# Binding an exposed strand edge on a histone acetyltransferase

This site, on a histone acetyltransferase from Pseudomonadota, asks a binder to satisfy exposed backbone hydrogen-bonding groups while covering nonpolar surface bordered by charged side chains. It comprises a strand (W49 to C53), a loop (D77 to G82) and a helix (V83 to R98). Every statement about binding comes from a predicted interface: structures and outcomes alike are computed, not measured.

Target sequence: MASALADLFTLAVQHIDDAFYSTAEKAAWAPQPPDYERWQQRLAGKRPWVAVCQEMPIGFIELDDDGHIDCAYVHPDWQRCGVMTALYRGLEVAAAERGVSRLYVEASEVAKPFFARQGFTLLGKNHVQRGEHILVNYLMENYLLEKAC

Starting minibinder: MKWQKAKNVKEYLKNYQPILNAIIEPGKRISYIAILQNKEGKFKPLLLTEEQFEEVLKEFKEAGGKLVKIFRL

This is the structural model for those sequences.
Amino acid sequence: MASALADLFTLAVQHIDDAFYSTAEKAAWAPQPPDYERWQQRLAGKRPWVAVCQEMPIGFIELDDDGHIDCAYVHPDWQRCGVMTALYRGLEVAAAERGVSRLYVEASEVAKPFFARQGFTLLGKNHVQRGEHILVNYLMENYLLEKAC
Amino acid sequence: MKWQKAKNVKEYLKNYQPILNAIIEPGKRISYIAILQNKEGKFKPLLLTEEQFEEVLKEFKEAGGKLVKIFRL
Repeated sequence: MASALADLFTLAVQHIDDAFYSTAEKAAWAPQPPDYERWQQRLAGKRPWVAVCQEMPIGFIELDDDGHIDCAYVHPDWQRCGVMTALYRGLEVAAAERGVSRLYVEASEVAKPFFARQGFTLLGKNHVQRGEHILVNYLMENYLLEKAC
Repeated sequence: MKWQKAKNVKEYLKNYQPILNAIIEPGKRISYIAILQNKEGKFKPLLLTEEQFEEVLKEFKEAGGKLVKIFRL
């Protein structure tokens, strides 16, 4: 599972239109080959929501105990099919049942519109060093309503 | 597709670390998350398009299962 998710992440990043991030920026964000050992170690402490079709992962999302959404990626062939909406909805339901009231994320340019549609509010820009590149993402948050079931 | 044990649907959703199963082609839109329970009392989430919803639930009900929760996306 860890290697399949590492490959999915890499494929999704590489698919991003160069108008948003250059080829060099995407390579810095998702180095090839993936560090599969690091992915295995990382996922041992996290249990992502994974969407599969015929046992192939087509998307995943991660939630930390404090409400941090760490990864949110969809296989390019299944983008704009509602996969991330389904993953996020599952995450939101579980967060509410666990008593997590605030979700937050550092959204890419591509992910920002998705989280805005889920009701996330923009808090500000964030600059992340990746090798010799500085990538921009957006800190966003969403407070879950207590009476929402 | 894996069926998972839980004491009830509330506990299932609280500990929801699901592999969400989809029977879709690229280009089709997922409209529902359906939480199913089989006749052994185990749970599974399924992603369904609008077109699949009625037929899949009918086939599952005929096999002795039930829909225990639905989320429209």

The binder pairs its first strand with the target's and lays its sheet against the target helix. Below, target residues are marked as such, and all others belong to the binder. Each mutant is built on and compared with the current lead, initially the starting design.

## The paired strands and neighboring surfaces

The first mutant is I24E+I30V. I24 rests on target W78, while I30 covers target G82 and V83 and forms a backbone hydrogen bond with target C81. Predicted affinity falls, and no reliable pose emerges. Adding charge at one nonpolar contact and shortening another could each be responsible.

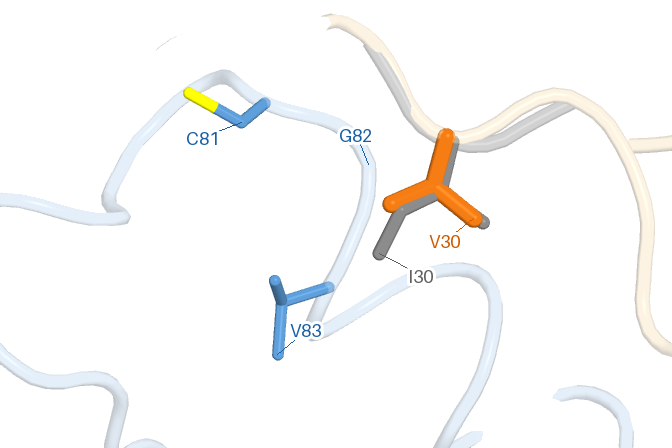
I30V beside target C81, G82 and V83, with the old side chain gray, the new one orange and target residues blue. Dashes in these pictures mark polar contacts in a single prediction; the discussion ignores those that don't recur across predictions.

L20Y+E25M changes L20, which pairs with the backbone of target V50 and V52 and contacts target A51 and L87, and E25, which grazes target W78. Predicted binding is greatly reduced, and the binder cannot be placed with confidence. Tyrosine may be forcing a hydroxyl into nonpolar surroundings.

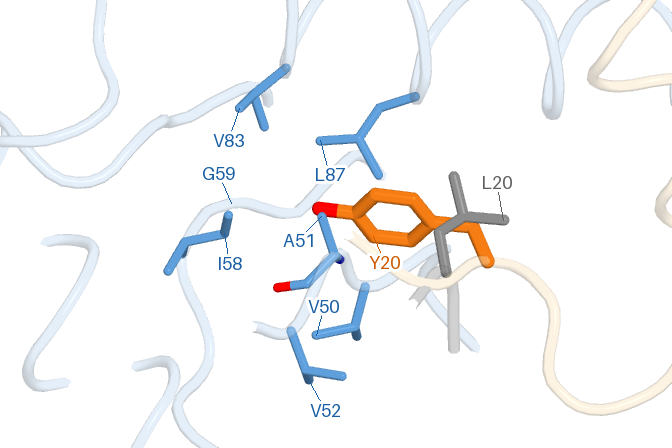
L20Y, laid onto the earlier design's pose, near target V50, A51, V52 and L87.

In E25D+I33W, E25 is shortened and I33, which lies on target A86 and R89, is enlarged. The pair is predicted to be damaging. D25 remains peripheral, and W33 reaches target W49, R89 and G90 but leaves target A86. The indole may be too bulky to sit closely against the helix.

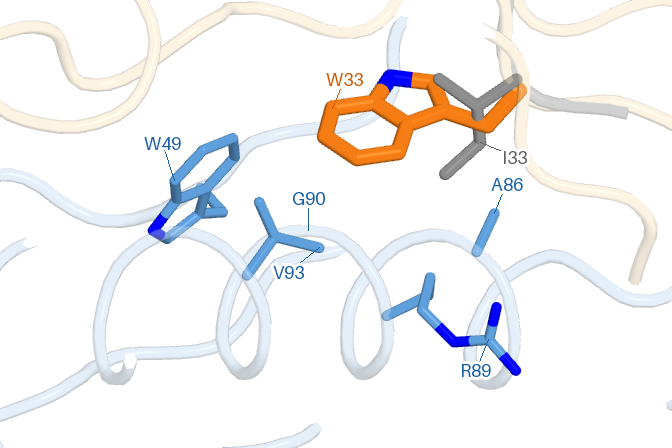
I33W among target W49, A86, R89 and G90.

L20F+F71I replaces the leucine on target A51 and L87 and the phenylalanine on target R89 and V93. Predicted affinity rises, making this the current lead. F20 keeps the strand pairing and contacts target W49 and L87, whereas I71 only brushes its old partners. A ring without tyrosine's hydroxyl plausibly fills the space between strand and helix better, though the two mutations are not separated.

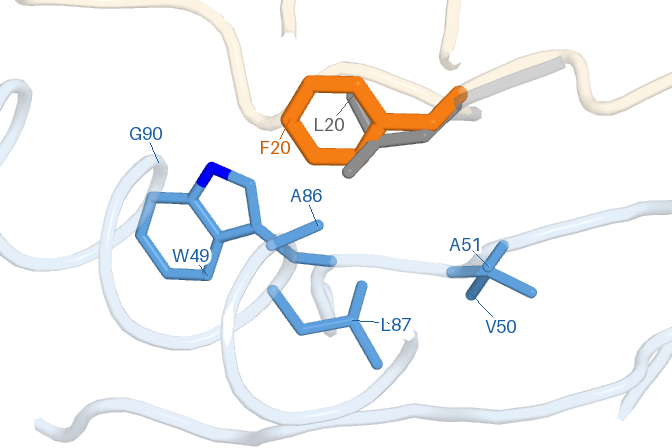
L20F with target W49, A51 and L87.

Y16I+F20S alters Y16, in slight contact with target R98, and F20, seated on target W49 and L87. Predicted affinity decreases. I16 finds target W49, but S20 loses both the packing and the backbone bonds. This suggests that the large side chain helps hold the strands together.

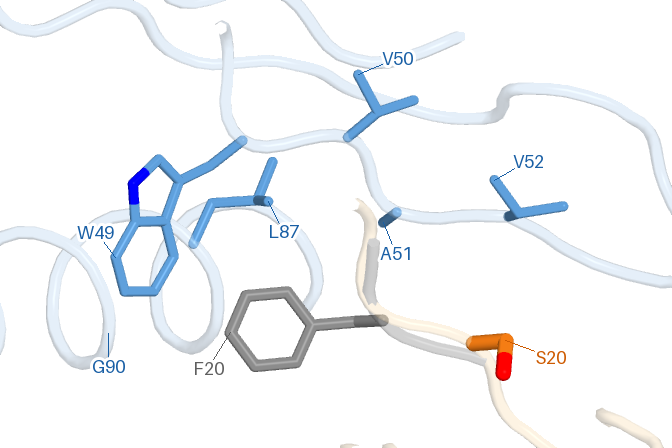
F20S with target W49, V50, V52 and L87.

Next comes L13R+I24F, where L13 touches target V93 and the I24 backbone bonds to target W78. Predicted binding is reduced. R13 adds a salt bridge to target E97, while F24 lies against target W78 without the hydrogen bond. An exposed ion pair may be worth too little to offset a disturbed loop.

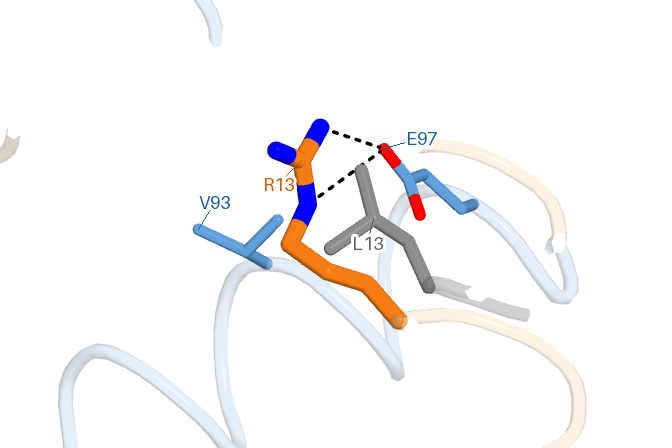
L13R beside target V93 and E97.

P26V+R29E changes P26, which sits on target D77 and W78, and R29, which bonds to the backbone of target R80. Predicted affinity falls sharply, leaving no dependable pose. Losing proline may loosen the loop, and glutamate cannot donate arginine's hydrogen bond.

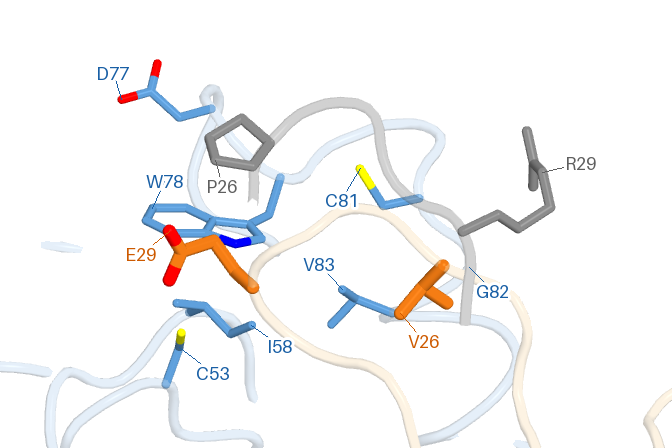
P26V+R29E, laid onto the earlier design's pose, near target D77, W78 and C81.

## The arginine rim and the strand's flanks

In Q17N+V68A, Q17 contacts target R47 and W49 and bonds to the former's backbone, while V68 has no lasting target contact. Predicted binding is improved, and both mutations join the current lead. N17 keeps those interactions and adds a hydrogen bond to target R98, as do the backbones of L13 and Y16. The shorter amide probably helps organize this network.

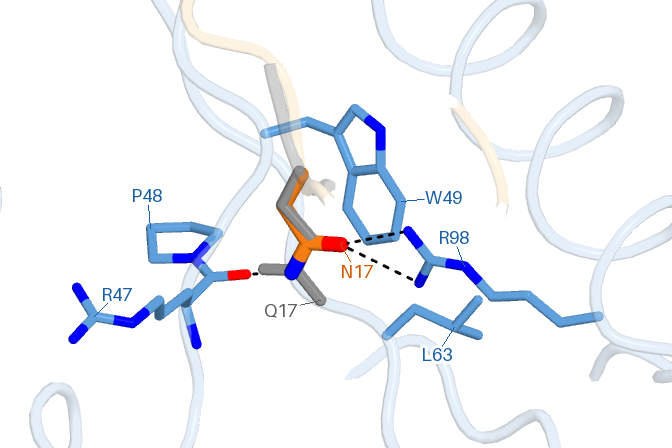
Q17N with target R47, W49 and R98.

P18W+R29H replaces the proline on target W49 and the arginine bonded to target R80. Predicted binding is essentially unchanged, so the current lead stays. W18 extends to target G90, and H29 trades the hydrogen bond for contact with target C81. Gains and losses may cancel.

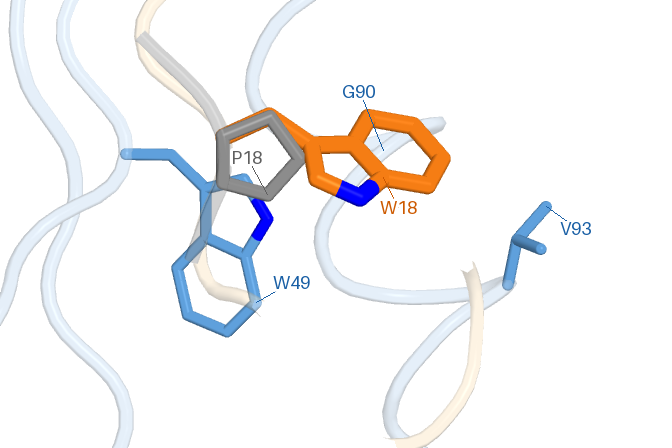
P18W near target W49, G90 and V93.

A22K+I24V involves A22, whose backbone pairs with target V52, and I24, resting on target W78. Predicted affinity decreases. K22 keeps the pairing and reaches target I58 and W78, but V24 only skims target C53 and W78. Lysine may crowd a spot that suits isoleucine.

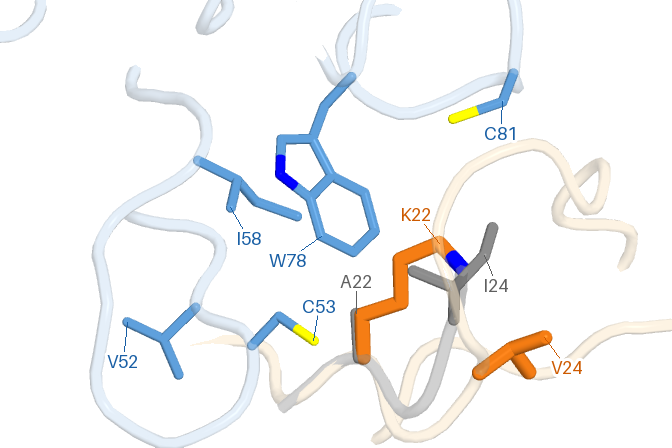
A22K+I24V with target V52, C53, I58 and W78.

N17I+R72Q removes the amide linking target R47 and R98 and changes R72, which just reaches target R89. The combination is predicted to be damaging. I17 lies against target R47, P48 and W49, but its hydrogen bonds are gone, along with those from L13 and Y16 to target R98. Nonpolar contact seems a poor substitute for this network.

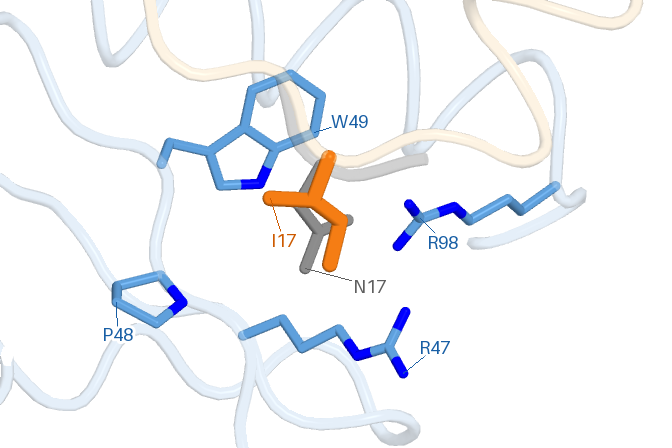
N17I with target R47, P48, W49 and R98.

F20H+E25D revisits the ring on target W49 and L87 and the glutamate at the edge of target W78. Predicted affinity falls. H20 loses the packing and strand pairing, and D25 has no steady partner. As with tyrosine, a polar ring appears unsuited to position 20.

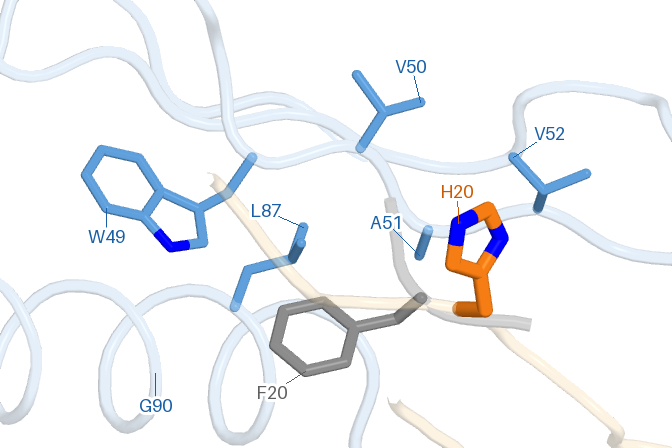
F20H with target W49, V50, V52 and L87.

## Around the strand and across the helix face

Q4E+I23D introduces acids at two positions that lack stable target contacts. Predicted affinity increases, and this mutant becomes the current lead. E4 still has no partner, but D23 bonds to the backbone of target Q54. That bond may secure the end of the paired strands.

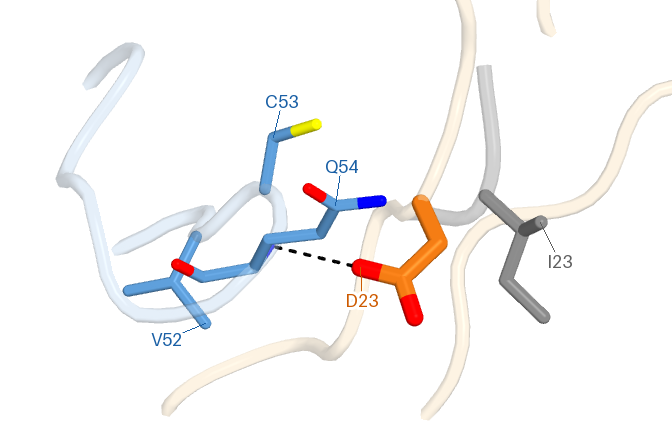
I23D beside target V52, C53 and Q54.

I19E+E25R changes I19, which covers target V50 and V52, and E25, lightly touching target W78. Predicted binding is reduced. E19 retains only target V52, R25 stays peripheral, and the D23 hydrogen bond disappears. A carboxylate is probably a poor cover for two valines.

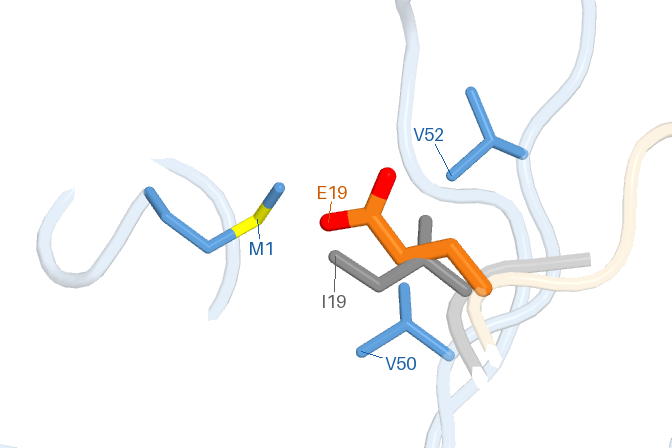
I19E near target M1, V50 and V52.

N21K+I70K puts lysines in place of N21, which grazes target V52, and I70, which has no steady target contact. The pair is predicted to be advantageous and is carried forward. The contacts stay the same and do not explain the gain.

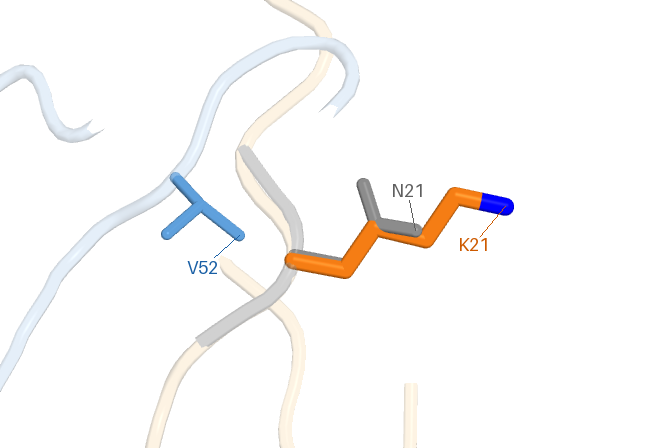
N21K beside target V52.

In N17D+I30T, N17 now bonds to target R47, W49 and R98, and I30 contacts target C81 and V83. Predicted affinity drops steeply, with no trustworthy pose. Aspartate lacks the amide's donor group, and threonine, like valine earlier, offers less nonpolar bulk. Either could be the cause.

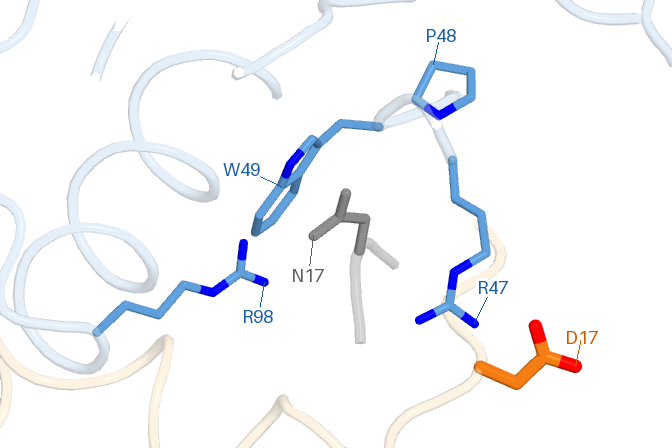
N17D, laid onto the earlier design's pose, near target R47, W49 and R98.

K44G+K69F replaces K44, which makes no lasting target contact, and K69, which brushes target V93. Predicted affinity rises, and the mutant takes over as the current lead. G44 gains no partner, while F69 settles on target V93 as I71 leaves it. The ring may cover this valine better, although its effect is not isolated.

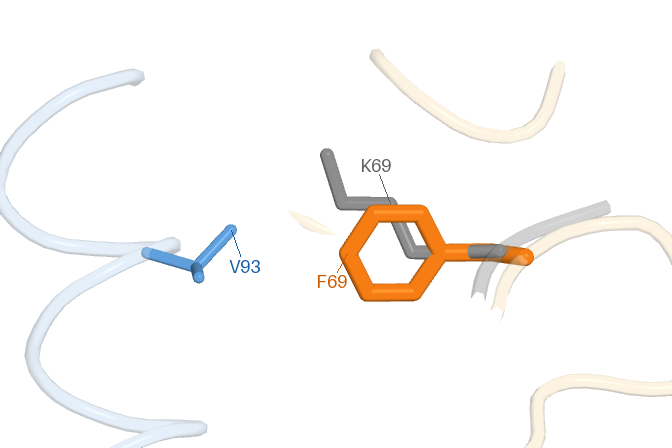
K69F beside target V93.

## What this target wants

The best design overall carries Q4E+Q17N+L20F+N21K+I23D+K44G+V68A+K69F+I70K+F71I. Its modelled interface is confident, and its predicted binding is greatly improved over the start.

Final minibinder: MKWEKAKNVKEYLKNYNPIFKADIEPGKRISYIAILQNKEGKFGPLLLTEEQFEEVLKEFKEAGGKLAFKIRL

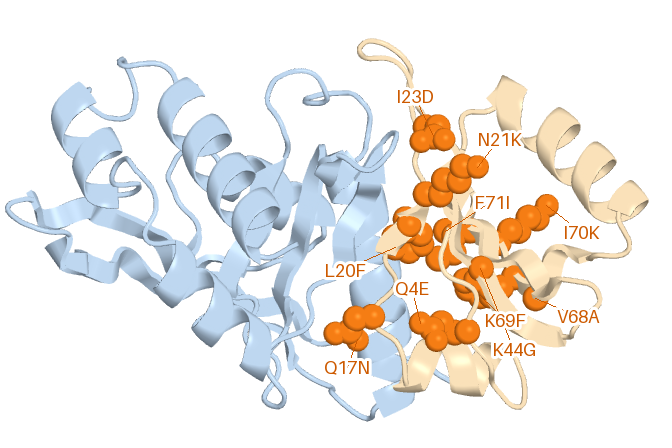
The final complex, with the target pale blue, the binder pale orange and side chains that differ from the start as orange spheres.

Because every mutant has two mutations, preferences at single positions are inferences. The predictions favor backbone pairing from binder positions 18, 20 and 22 to target V50 and V52, supported by a large, wholly nonpolar side chain at 20, preferably phenylalanine, and isoleucine at 19. They favor hydrogen bonds at both ends of that strand: asparagine at 17 for target R47 and R98, and aspartate at 23 for target Q54.

Against the target loop, they favor keeping I24, P26 and I30, with arginine or perhaps histidine at 29. On the target helix, I33, L47 and L73 cover target A86, and F69 covers target V93.

The predictions argue against polar side chains at 20, acids at 17, 19, 24 or 29, isoleucine at 17, smaller residues at 30 and tryptophan at 33. An added contact or salt bridge does not by itself raise predicted affinity, particularly when backbone hydrogen bonds are lost along the way.